# A Minibinder Against a DUF6913 Domain-Containing Protein

The target was a DUF6913 domain-containing protein from the bacterium Flavicella, or possibly one domain of it. The binder was a minibinder of 66 residues.

Target sequence: MSFFQFKRNSILKFFKNEIARQDLLVRKHTSKKIKTIGILVDEAQFFQNRVIHDVQKNFGVSSENIELLIYRKFQKKQEYSENEFTEKDFGWSGSLKLNRLNEFVKNEYDLLINYGIEENLYLKVITLRSQSKFKIGFSSEDNRLYDLSVSDKDRNMNVLNIEAVKYLKILKKL

Starting binder sequence: MSEEEIEFILKKLAEGEYVVTINGKKFHPIRVSRETLSKILKKQEGEPLIFLKADNVPYLLREIED

Computed backbone of the complex, before any changes:
Amino acid sequence: MSFFQFKRNSILKFFKNEIARQDLLVRKHTSKKIKTIGILVDEAQFFQNRVIHDVQKNFGVSSENIELLIYRKFQKKQEYSENEFTEKDFGWSGSLKLNRLNEFVKNEYDLLINYGIEENLYLKVITLRSQSKFKIGFSSEDNRLYDLSVSDKDRNMNVLNIEAVKYLKILKKL
Amino acid sequence: MSEEEIEFILKKLAEGEYVVTINGKKFHPIRVSRETLSKILKKQEGEPLIFLKADNVPYLLREIED
Repeated sequence: MSFFQFKRNSILKFFKNEIARQDLLVRKHTSKKIKTIGILVDEAQFFQNRVIHDVQKNFGVSSENIELLIYRKFQKKQEYSENEFTEKDFGWSGSLKLNRLNEFVKNEYDLLINYGIEENLYLKVITLRSQSKFKIGFSSEDNRLYDLSVSDKDRNMNVLNIEAVKYLKILKKL
Repeated sequence: MSEEEIEFILKKLAEGEYVVTINGKKFHPIRVSRETLSKILKKQEGEPLIFLKADNVPYLLREIED
């Protein structure tokens, strides 16, 4: 087992313990209209889609109220933008080494959207740590991450947006 | 999930009124266990399924057919 695998296993252990701990807590929420949105996406999803544009269009928020983080797999000799992070930005047991990751999770966005697939542990850890008021994503065995989740066999981002907006309107958050 | 939204869902369930109207269609919120959730996710082949967490419990929103 490689060094990366040992660190990944420690992060997975943190995730499993912390998600179970949070599942025991009762959260108090207000019925507040969504004005600010945090977005989590992987590199492929970001480059294959108009992520910010589609969120603006579907959720009716302006771009200055949207914060985006993009997961990229680490590669040597790569430059990373302010919005990007890799598995190297995680410490042992799921600590966050990068200041912008720590700032992102501490921000109380009205809505957090995790477009990441279930296999992306790092996006799930950011989702778990986030202090956002309402969390949405694709349904998975880790459904405890989300207040609202959408099961779609193709994990189509547009389907997630359309279904989430429909139900957020019912919940009077849009 | 806001506390008001959680209270609304729990109140409807406690009163025995399991119907939520969405875009003119009626739904039953159905409580699912983690085991049932896993089985549903493995078998999904059709239209998207929507899960709402209320009081730390996932509910499947199932449309009421006429």

The site on the target combined three surfaces. One was a helix offering Val159, Glu163, Lys166, Tyr167, Ile170 and Leu171. Beside it ran an exposed strand, Leu148 to Ser151. Around them lay loops rich in charge, including His29, Lys32, Glu141, Asp142, Arg144, Asp147 and Asp152, with Asp23 at a helix end nearby.

The starting binder paired its strand 4 with the target's strand, through backbone hydrogen bonds from Leu49 and Phe51. Its Ile22, Ile50 and Leu61 covered Tyr167, while helix 1 lay over the loop around Ser140 and Arg144.

Everything said here about structure and binding was computed; none of it was measured. Each design below modified the best design so far and was compared with it.

## 1. S2D and K53R

This design combined S2D, in the N-terminal loop, with K53R, on strand 4. Scoring the pair suggested essentially unchanged binding to the target, so the starting binder remained the best design so far. The binder's Lys53 had used its side chain to hydrogen-bond the backbone of Arg144. Arg53 instead formed a salt bridge with Asp23, and kept the strand pairing with Asp147. Ser2 had only brushed Ser31, and Asp2 held no steady contact. Arginine probably traded one set of polar contacts for another of similar worth.

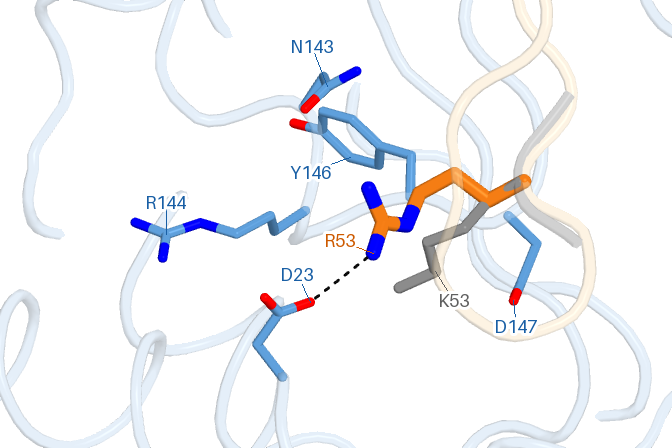
Close-up of K53R, with the old side chain in gray, the new one in orange and target residues, including Asp23, Arg144 and Asp147, in blue. Dashes in these pictures mark polar contacts in a single prediction; the discussion ignores those that don't recur across predictions.

## 2. I40V, E45D, E47K and P58N

This design changed helix 1 (I40V), the loop after it (E45D, E47K) and strand 5 (P58N). Once the four were adopted, the binder was predicted to bind the target more tightly, and it became the best design so far. Only Asn58 came near the target, grazing Asn143. Elsewhere, the binder's Leu37 gained packing on Glu141, while Ser38 lost its hydrogen bond to Glu141 and Leu41 its packing on Ser139. These mixed contacts do not explain the gain, and no single substitution can be credited.

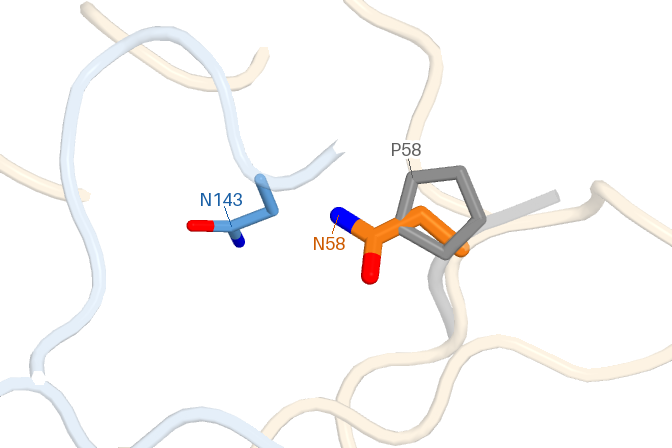
Close-up of P58N, with the target's Asn143.

## 3. S2D, I30T, K53R and D55Y

This design brought back S2D and K53R and added I30T, on strand 3, and D55Y, in the loop after strand 4. The variant was predicted to gain affinity for the target and became the best design so far. Arg53 again formed a salt bridge with Asp23, and the backbone of Asp2 now hydrogen-bonded Ser31. Asp55 had merely grazed Val26, whereas Tyr55 packed on it, probably because its large aromatic ring covers a greasy side chain better than a small charged one does. The binder's Glu5 also gained a salt bridge with Lys172. Thr30 touched nothing, and the four effects cannot be separated.

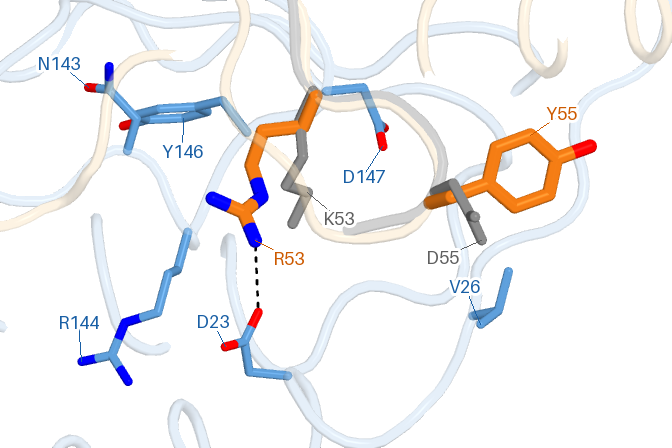
Close-up of K53R and D55Y, with target residues including Asp23, Val26, Arg144 and Asp147.

## 4. K26L and K43E

This design paired K26L, on strand 3, with K43E, on helix 1. Scoring the pair suggested much poorer binding to the target, so the best design so far stayed in place. Neither lysine had made a steady contact with the target, and the variant's modelled placement was too uncertain to read new ones. The contacts therefore leave the size of the loss unexplained.

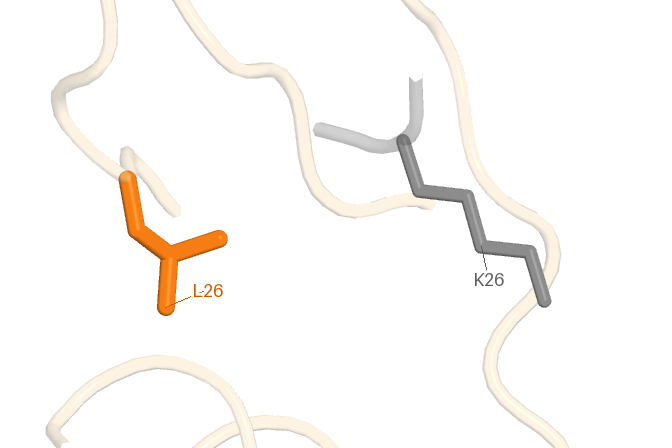
Close-up of K26L, with the variant laid onto the earlier design's pose and no target residue close enough to be drawn.

## 5. K26L and R34P

This design repeated K26L and added R34P, on helix 1. With both adopted, the binder was predicted to bind the target far more loosely, and it was not carried forward. Arg34 had formed a salt bridge with Asp142 and packed on Arg144; Pro34 did neither. The binder also shifted on the target. Tyr18 found new contacts at Asn143 and Arg144, but the N-terminal loop lost its contacts with Ser31, Thr30 and Lys172. Proline's lack of charge probably contributed, since it cannot pair with Asp142, though K26L clouds the comparison.

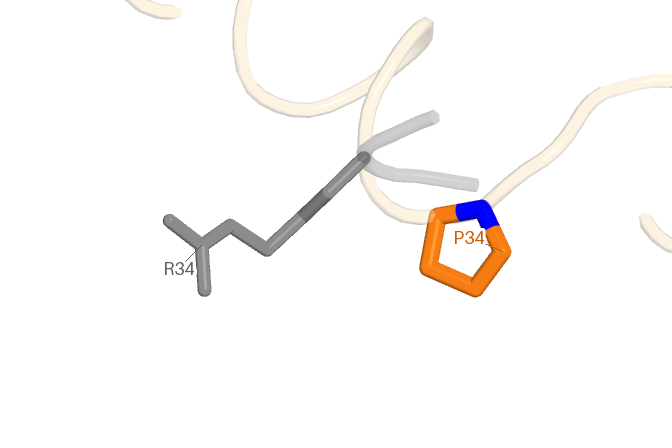
Close-up of R34P, with the old binder laid onto the new pose and no target residue close enough to be drawn.

## 6. L13I and Y18F

This design combined L13I, on strand 1, with Y18F, on strand 2. The variant was predicted to gain affinity for the target and became the best design so far. Neither position touched the target before or after. Elsewhere, Ile9 gained packing on Leu171 and Asn56 on Val26, while Ile6 lost Ser31 and Gln44 lost a backbone hydrogen bond to Lys153. With gains and losses this balanced, the contacts do not account for the improvement.

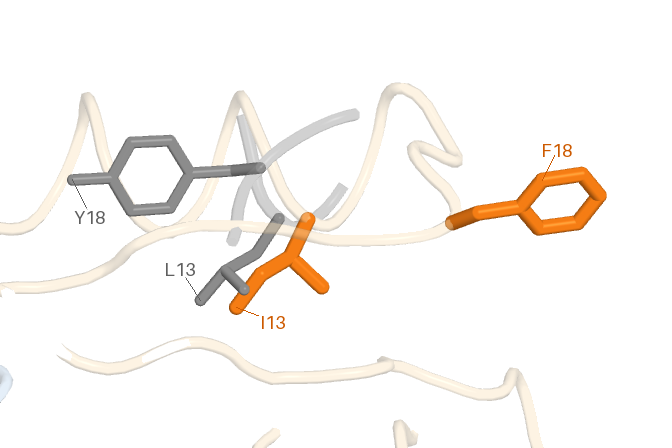
Close-up of L13I and Y18F, with no target residue close enough to be drawn.

## 7. F27L, L37Y, P48D and I50T

This design made four changes at the interface: F27L on strand 3, L37Y on helix 1, P48D in the loop before strand 4 and I50T on that strand. Scoring the set suggested much poorer binding to the target, and the best design so far stood. Leu27 kept its packing on Tyr167 and Ile170, and Tyr37 even added contacts around Ser140. Thr50 lost Val150 but hydrogen-bonded Glu163. Asp48 sat close to Asp152, and repulsion between these two negative charges is a likely part of the cost.

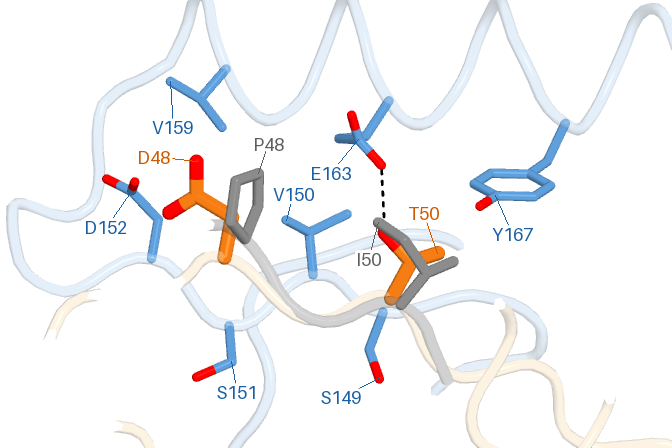
Close-up of I50T and P48D, with target residues including Val150, Asp152, Val159, Glu163 and Tyr167.

## 8. V19E and K43E

This design paired V19E, on strand 2, with K43E, on helix 1. With both in place, the binder was predicted to bind the target more loosely, and it was set aside. None of the old or new side chains touched the target. The recorded losses lay elsewhere: Ile6 came away from His29 and Lys173, and Ile9 from Leu171. How the substitutions might have caused this is not visible in the contacts.

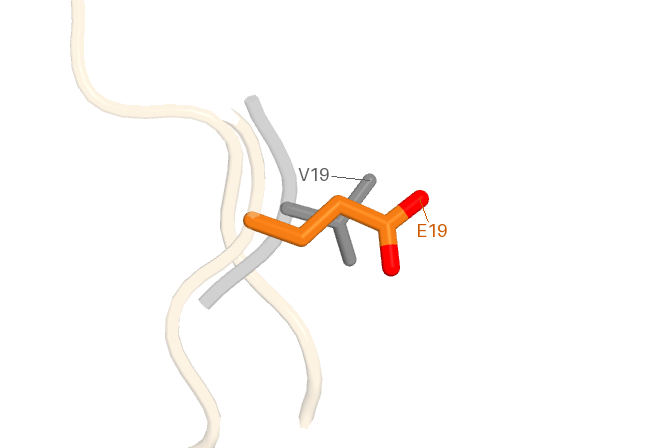
Close-up of V19E, with no target residue close enough to be drawn.

## 9. S38V, L41F and F51W

This design changed two helix 1 positions, S38V and L41F, and one on strand 4, F51W. The variant was predicted to lose a great deal of affinity for the target, so the best design so far was kept. Ser38 had packed on Glu141, Leu41 on Ser140 and Phe51 on Ser139, with Phe51 also pairing backbone to backbone with Ser149. The new complex could not be modelled with confidence. Tryptophan may simply be too bulky at position 51, but the three changes were not separated.

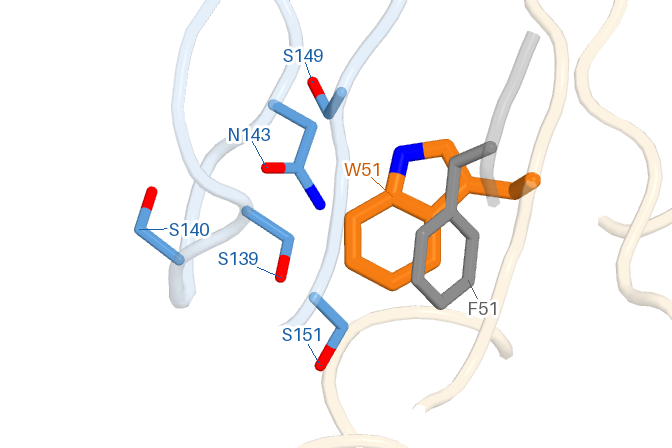
Close-up of F51W, with target residues including Ser139, Ser140 and Ser149.

## 10. F51V and Y55L

This design combined F51V, on strand 4, with Y55L, in the loop that follows. Scoring the pair suggested much poorer binding to the target, and it was not adopted. Phe51 had packed on Ser139 and Tyr55 on Val26. Both replacements are greasy but smaller and not aromatic, so lost contact area is a reasonable inference. The variant's own placement was too unsure to confirm it.

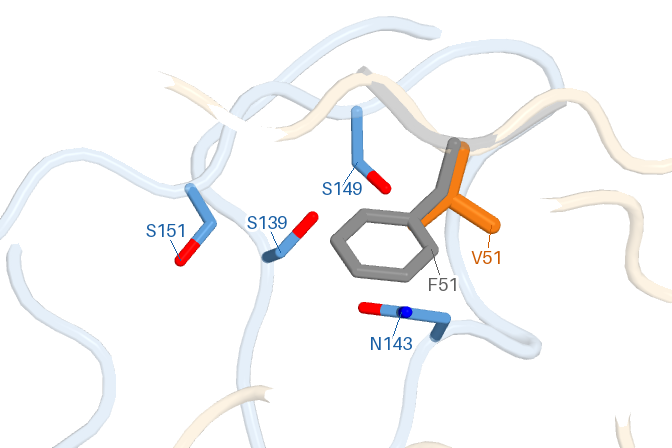
Close-up of F51V, with target residues including Ser139 and Ser149.

## 11. E7K, V19E, H28D and R34L

This design joined E7K, in the N-terminal loop, V19E and H28D, on strands 2 and 3, and R34L, on helix 1. With all four adopted, the binder was predicted to bind the target far more loosely, leaving the best design so far unchanged. Glu7 had hydrogen-bonded the backbone of His29 through its side chain, and Arg34 had held Asp142 in a salt bridge. Leucine has no charge to offer Asp142, a probable part of the loss. No dependable pose emerged, and the shares of the four remain unknown.

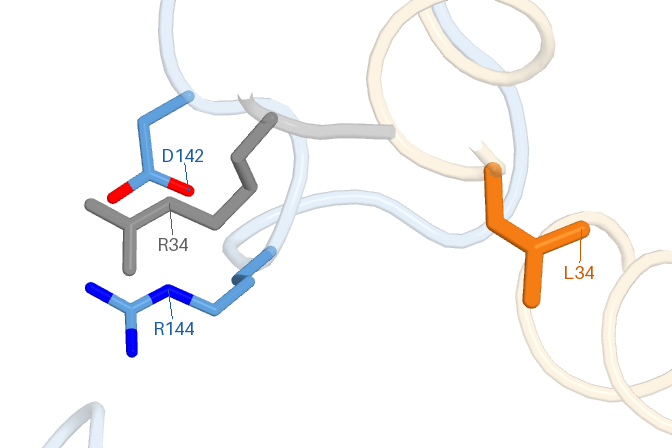
Close-up of R34L, with the variant laid onto the earlier design's pose and the target's Asp142 and Arg144.

## 12. E15D, K39Y and V57E

This design combined E15D, a loop substitution, with K39Y, on helix 1, and V57E, on strand 5. The variant was predicted to keep roughly the affinity of the best design so far, which was retained. None of the three positions touched the target before or after. That distance probably explains why even changes of charge mattered little.

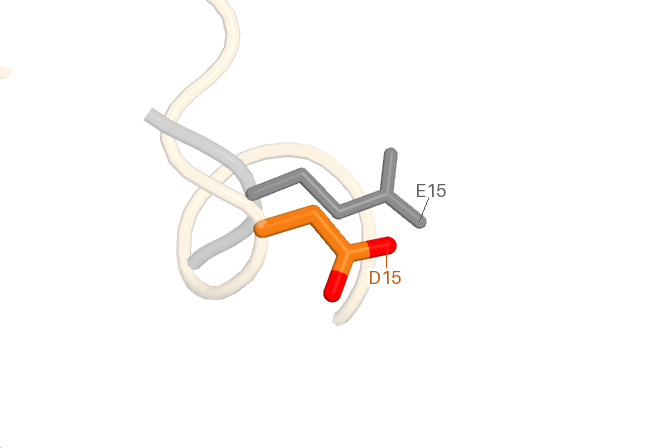
Close-up of E15D, with no target residue close enough to be drawn.

## 13. E7K, L37F and L49V

This design joined E7K, in the N-terminal loop, L37F, on helix 1, and L49V, on strand 4. Scoring the set suggested much poorer binding to the target, and it was dropped. Leu37 had packed on Glu141, and Leu49 had paired backbone to backbone with Ser151. Glu7 had again supplied a hydrogen bond to the backbone of His29. With no reliable pose for the variant, the contacts cannot show which change mattered.

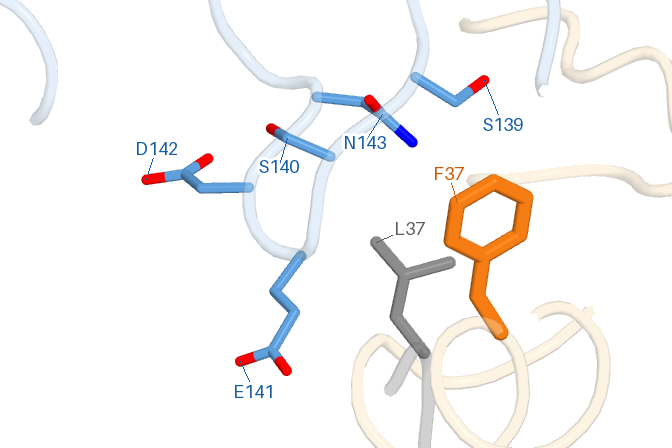
Close-up of L37F, with target residues including Ser140, Glu141 and Asn143.

## 14. N23E, R34Y and F51M

This design combined N23E, in a loop, with R34Y, on helix 1, and F51M, on strand 4. With these adopted, the binder was predicted to bind the target far more loosely, so the best design so far held. Asn23 had only grazed Lys169 and Lys172. Arg34 had paired with Asp142, which an uncharged tyrosine cannot do, and Phe51 had packed on Ser139. The loss of positive charge at position 34 is one plausible cause, but the model's uncertainty prevents a firmer reading.

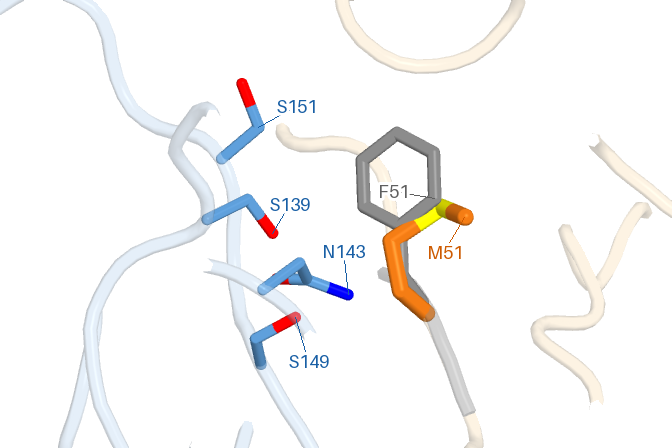
Close-up of F51M, with target residues including Ser139 and Ser149.

## 15. D2S, R53K and Y55D

This design restored three starting residues through D2S, R53K and Y55D. The variant was predicted to lose affinity for the target, and the best design so far was kept. Lys53 recovered its hydrogen bond to the backbone of Arg144 but gave up the salt bridge with Asp23. Ser2 and Asp55 only grazed Ser31 and Val26, where Asp2 had hydrogen-bonded and Tyr55 had packed. The loss of these contacts probably explains the result, which supports the three earlier substitutions as a group.

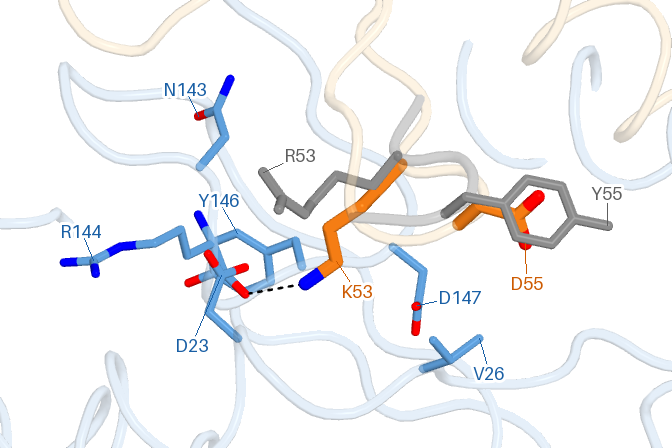
Close-up of R53K and Y55D, with target residues including Asp23, Val26, Arg144 and Asp147.

## 16. I22E, R53G and N56L

This design combined I22E, on strand 2, with R53G, on strand 4, and N56L, in a loop. Scoring the set suggested much poorer binding to the target, and it went no further. Ile22 had packed on Ile170, Arg53 had paired with Asp23, and the side chain of Asn56 had hydrogen-bonded the backbones of Asp23 and Leu25. All three replacements lack the chemistry behind those contacts, a likely reason for the loss, though the new pose was not dependable.

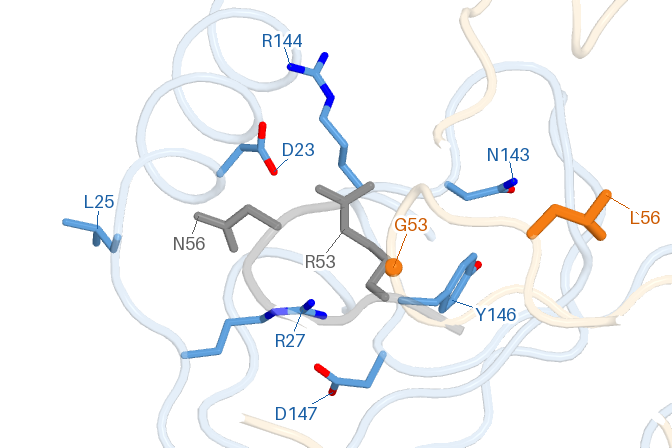
Close-up of R53G and N56L, with target residues including Asp23, Leu25, Arg144 and Asp147.

## 17. E7T, I9M, L49Q and N58L

This design joined E7T and I9M, near the N-terminus, with L49Q and N58L, on strands 4 and 5. With all four adopted, the binder was predicted to bind the target far more loosely, and it was set aside. Gln49 kept the backbone pairing with Ser151, and Leu58 gained packing on Asn143. However, Thr7 lost the hydrogen bond to His29, Met9 lost Leu171, and the unchanged Arg34 lost its salt bridge with Asp142. Those losses probably outweighed the gains.

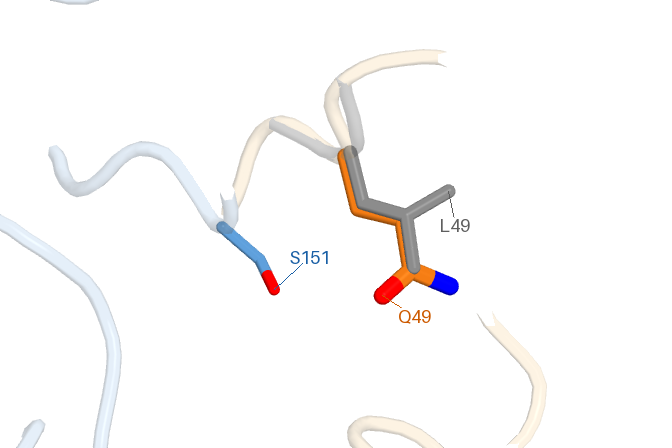
Close-up of L49Q, with the target's Ser151.

## 18. P29A, V32I and K42E

This design combined P29A, on strand 3, with V32I, in a loop, and K42E, on helix 1. The variant was predicted to gain affinity for the target and became the best design so far. Ala29 and Ile32 touched nothing, while Glu42 grazed Lys153, whose opposite charge may favor it. In the N-terminal loop, Glu4 and Ile6 gained backbone pairing with Ser31 and His29, and Glu3 packed on Lys32. Glu7 lost its hydrogen bond to His29, Ile6 lost Lys173 and Ile9 lost Leu171, so those three contacts were evidently not essential.

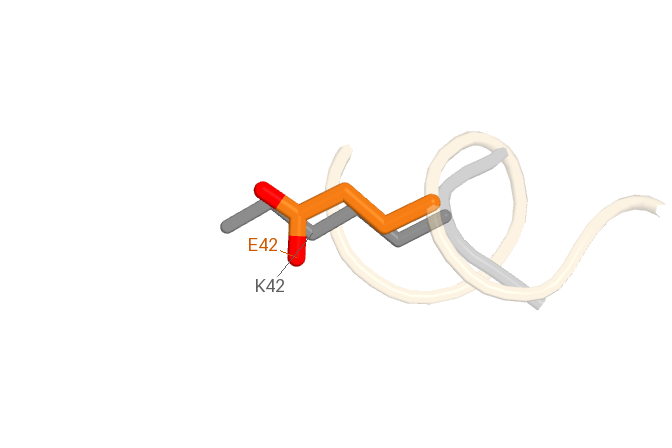
Close-up of K42E, with no target residue close enough to be drawn.

## The Best Design Overall

The last design was the best overall, with predicted binding far better than that of the starting binder.

Final binder sequence: MDEEEIEFILKKIAEGEFVVTINGKKFHATRISRETLSKVLEKQDGKPLIFLRAYNVNYLLREIED

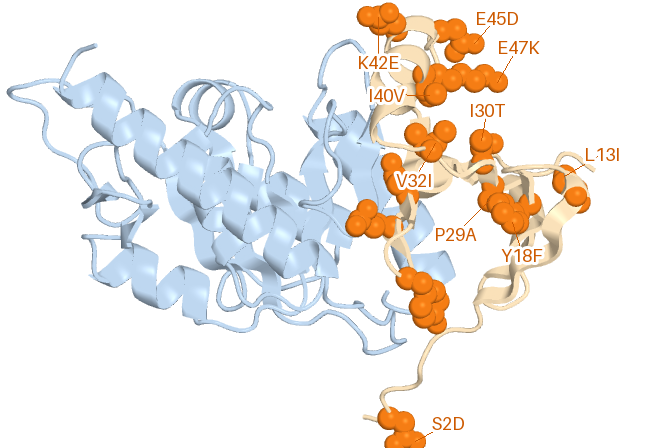
The whole final complex, with the target in pale blue, the binder in pale orange and the side chains that differ from the start shown as orange spheres.

## What This Target Wants From a Binder

The predictions favor a binder strand that pairs with the target's strand at Ser149 and Ser151, as positions 49 and 51 do here. Position 51 favors phenylalanine: tryptophan, valine and methionine all appeared in much weaker designs, though always alongside other changes.

Tyr167 and Ile170 call for greasy side chains, supplied by Ile22, Phe27, Ile50 and Leu61. Placing acid at position 22 looks unwise, as does placing it at 48, near Asp152, although neither change was tested alone.

The charged loops favor matched partners. Arginine at 34 faces Asp142, and every uncharged replacement came with a large predicted loss. Arginine at 53 reaches Asp23, but its benefit appeared only in company: with S2D alone it changed little. Asparagine at 56 suits the exposed backbone near Asp23. Tyrosine at 55 was favored within a group, yet its packing on Val26 is absent from the final interface.

Positions far from the target deserve care too. Some accepted changes freely, as 15, 39 and 57 did together, while both designs carrying K26L fell sharply for reasons the contacts do not reveal.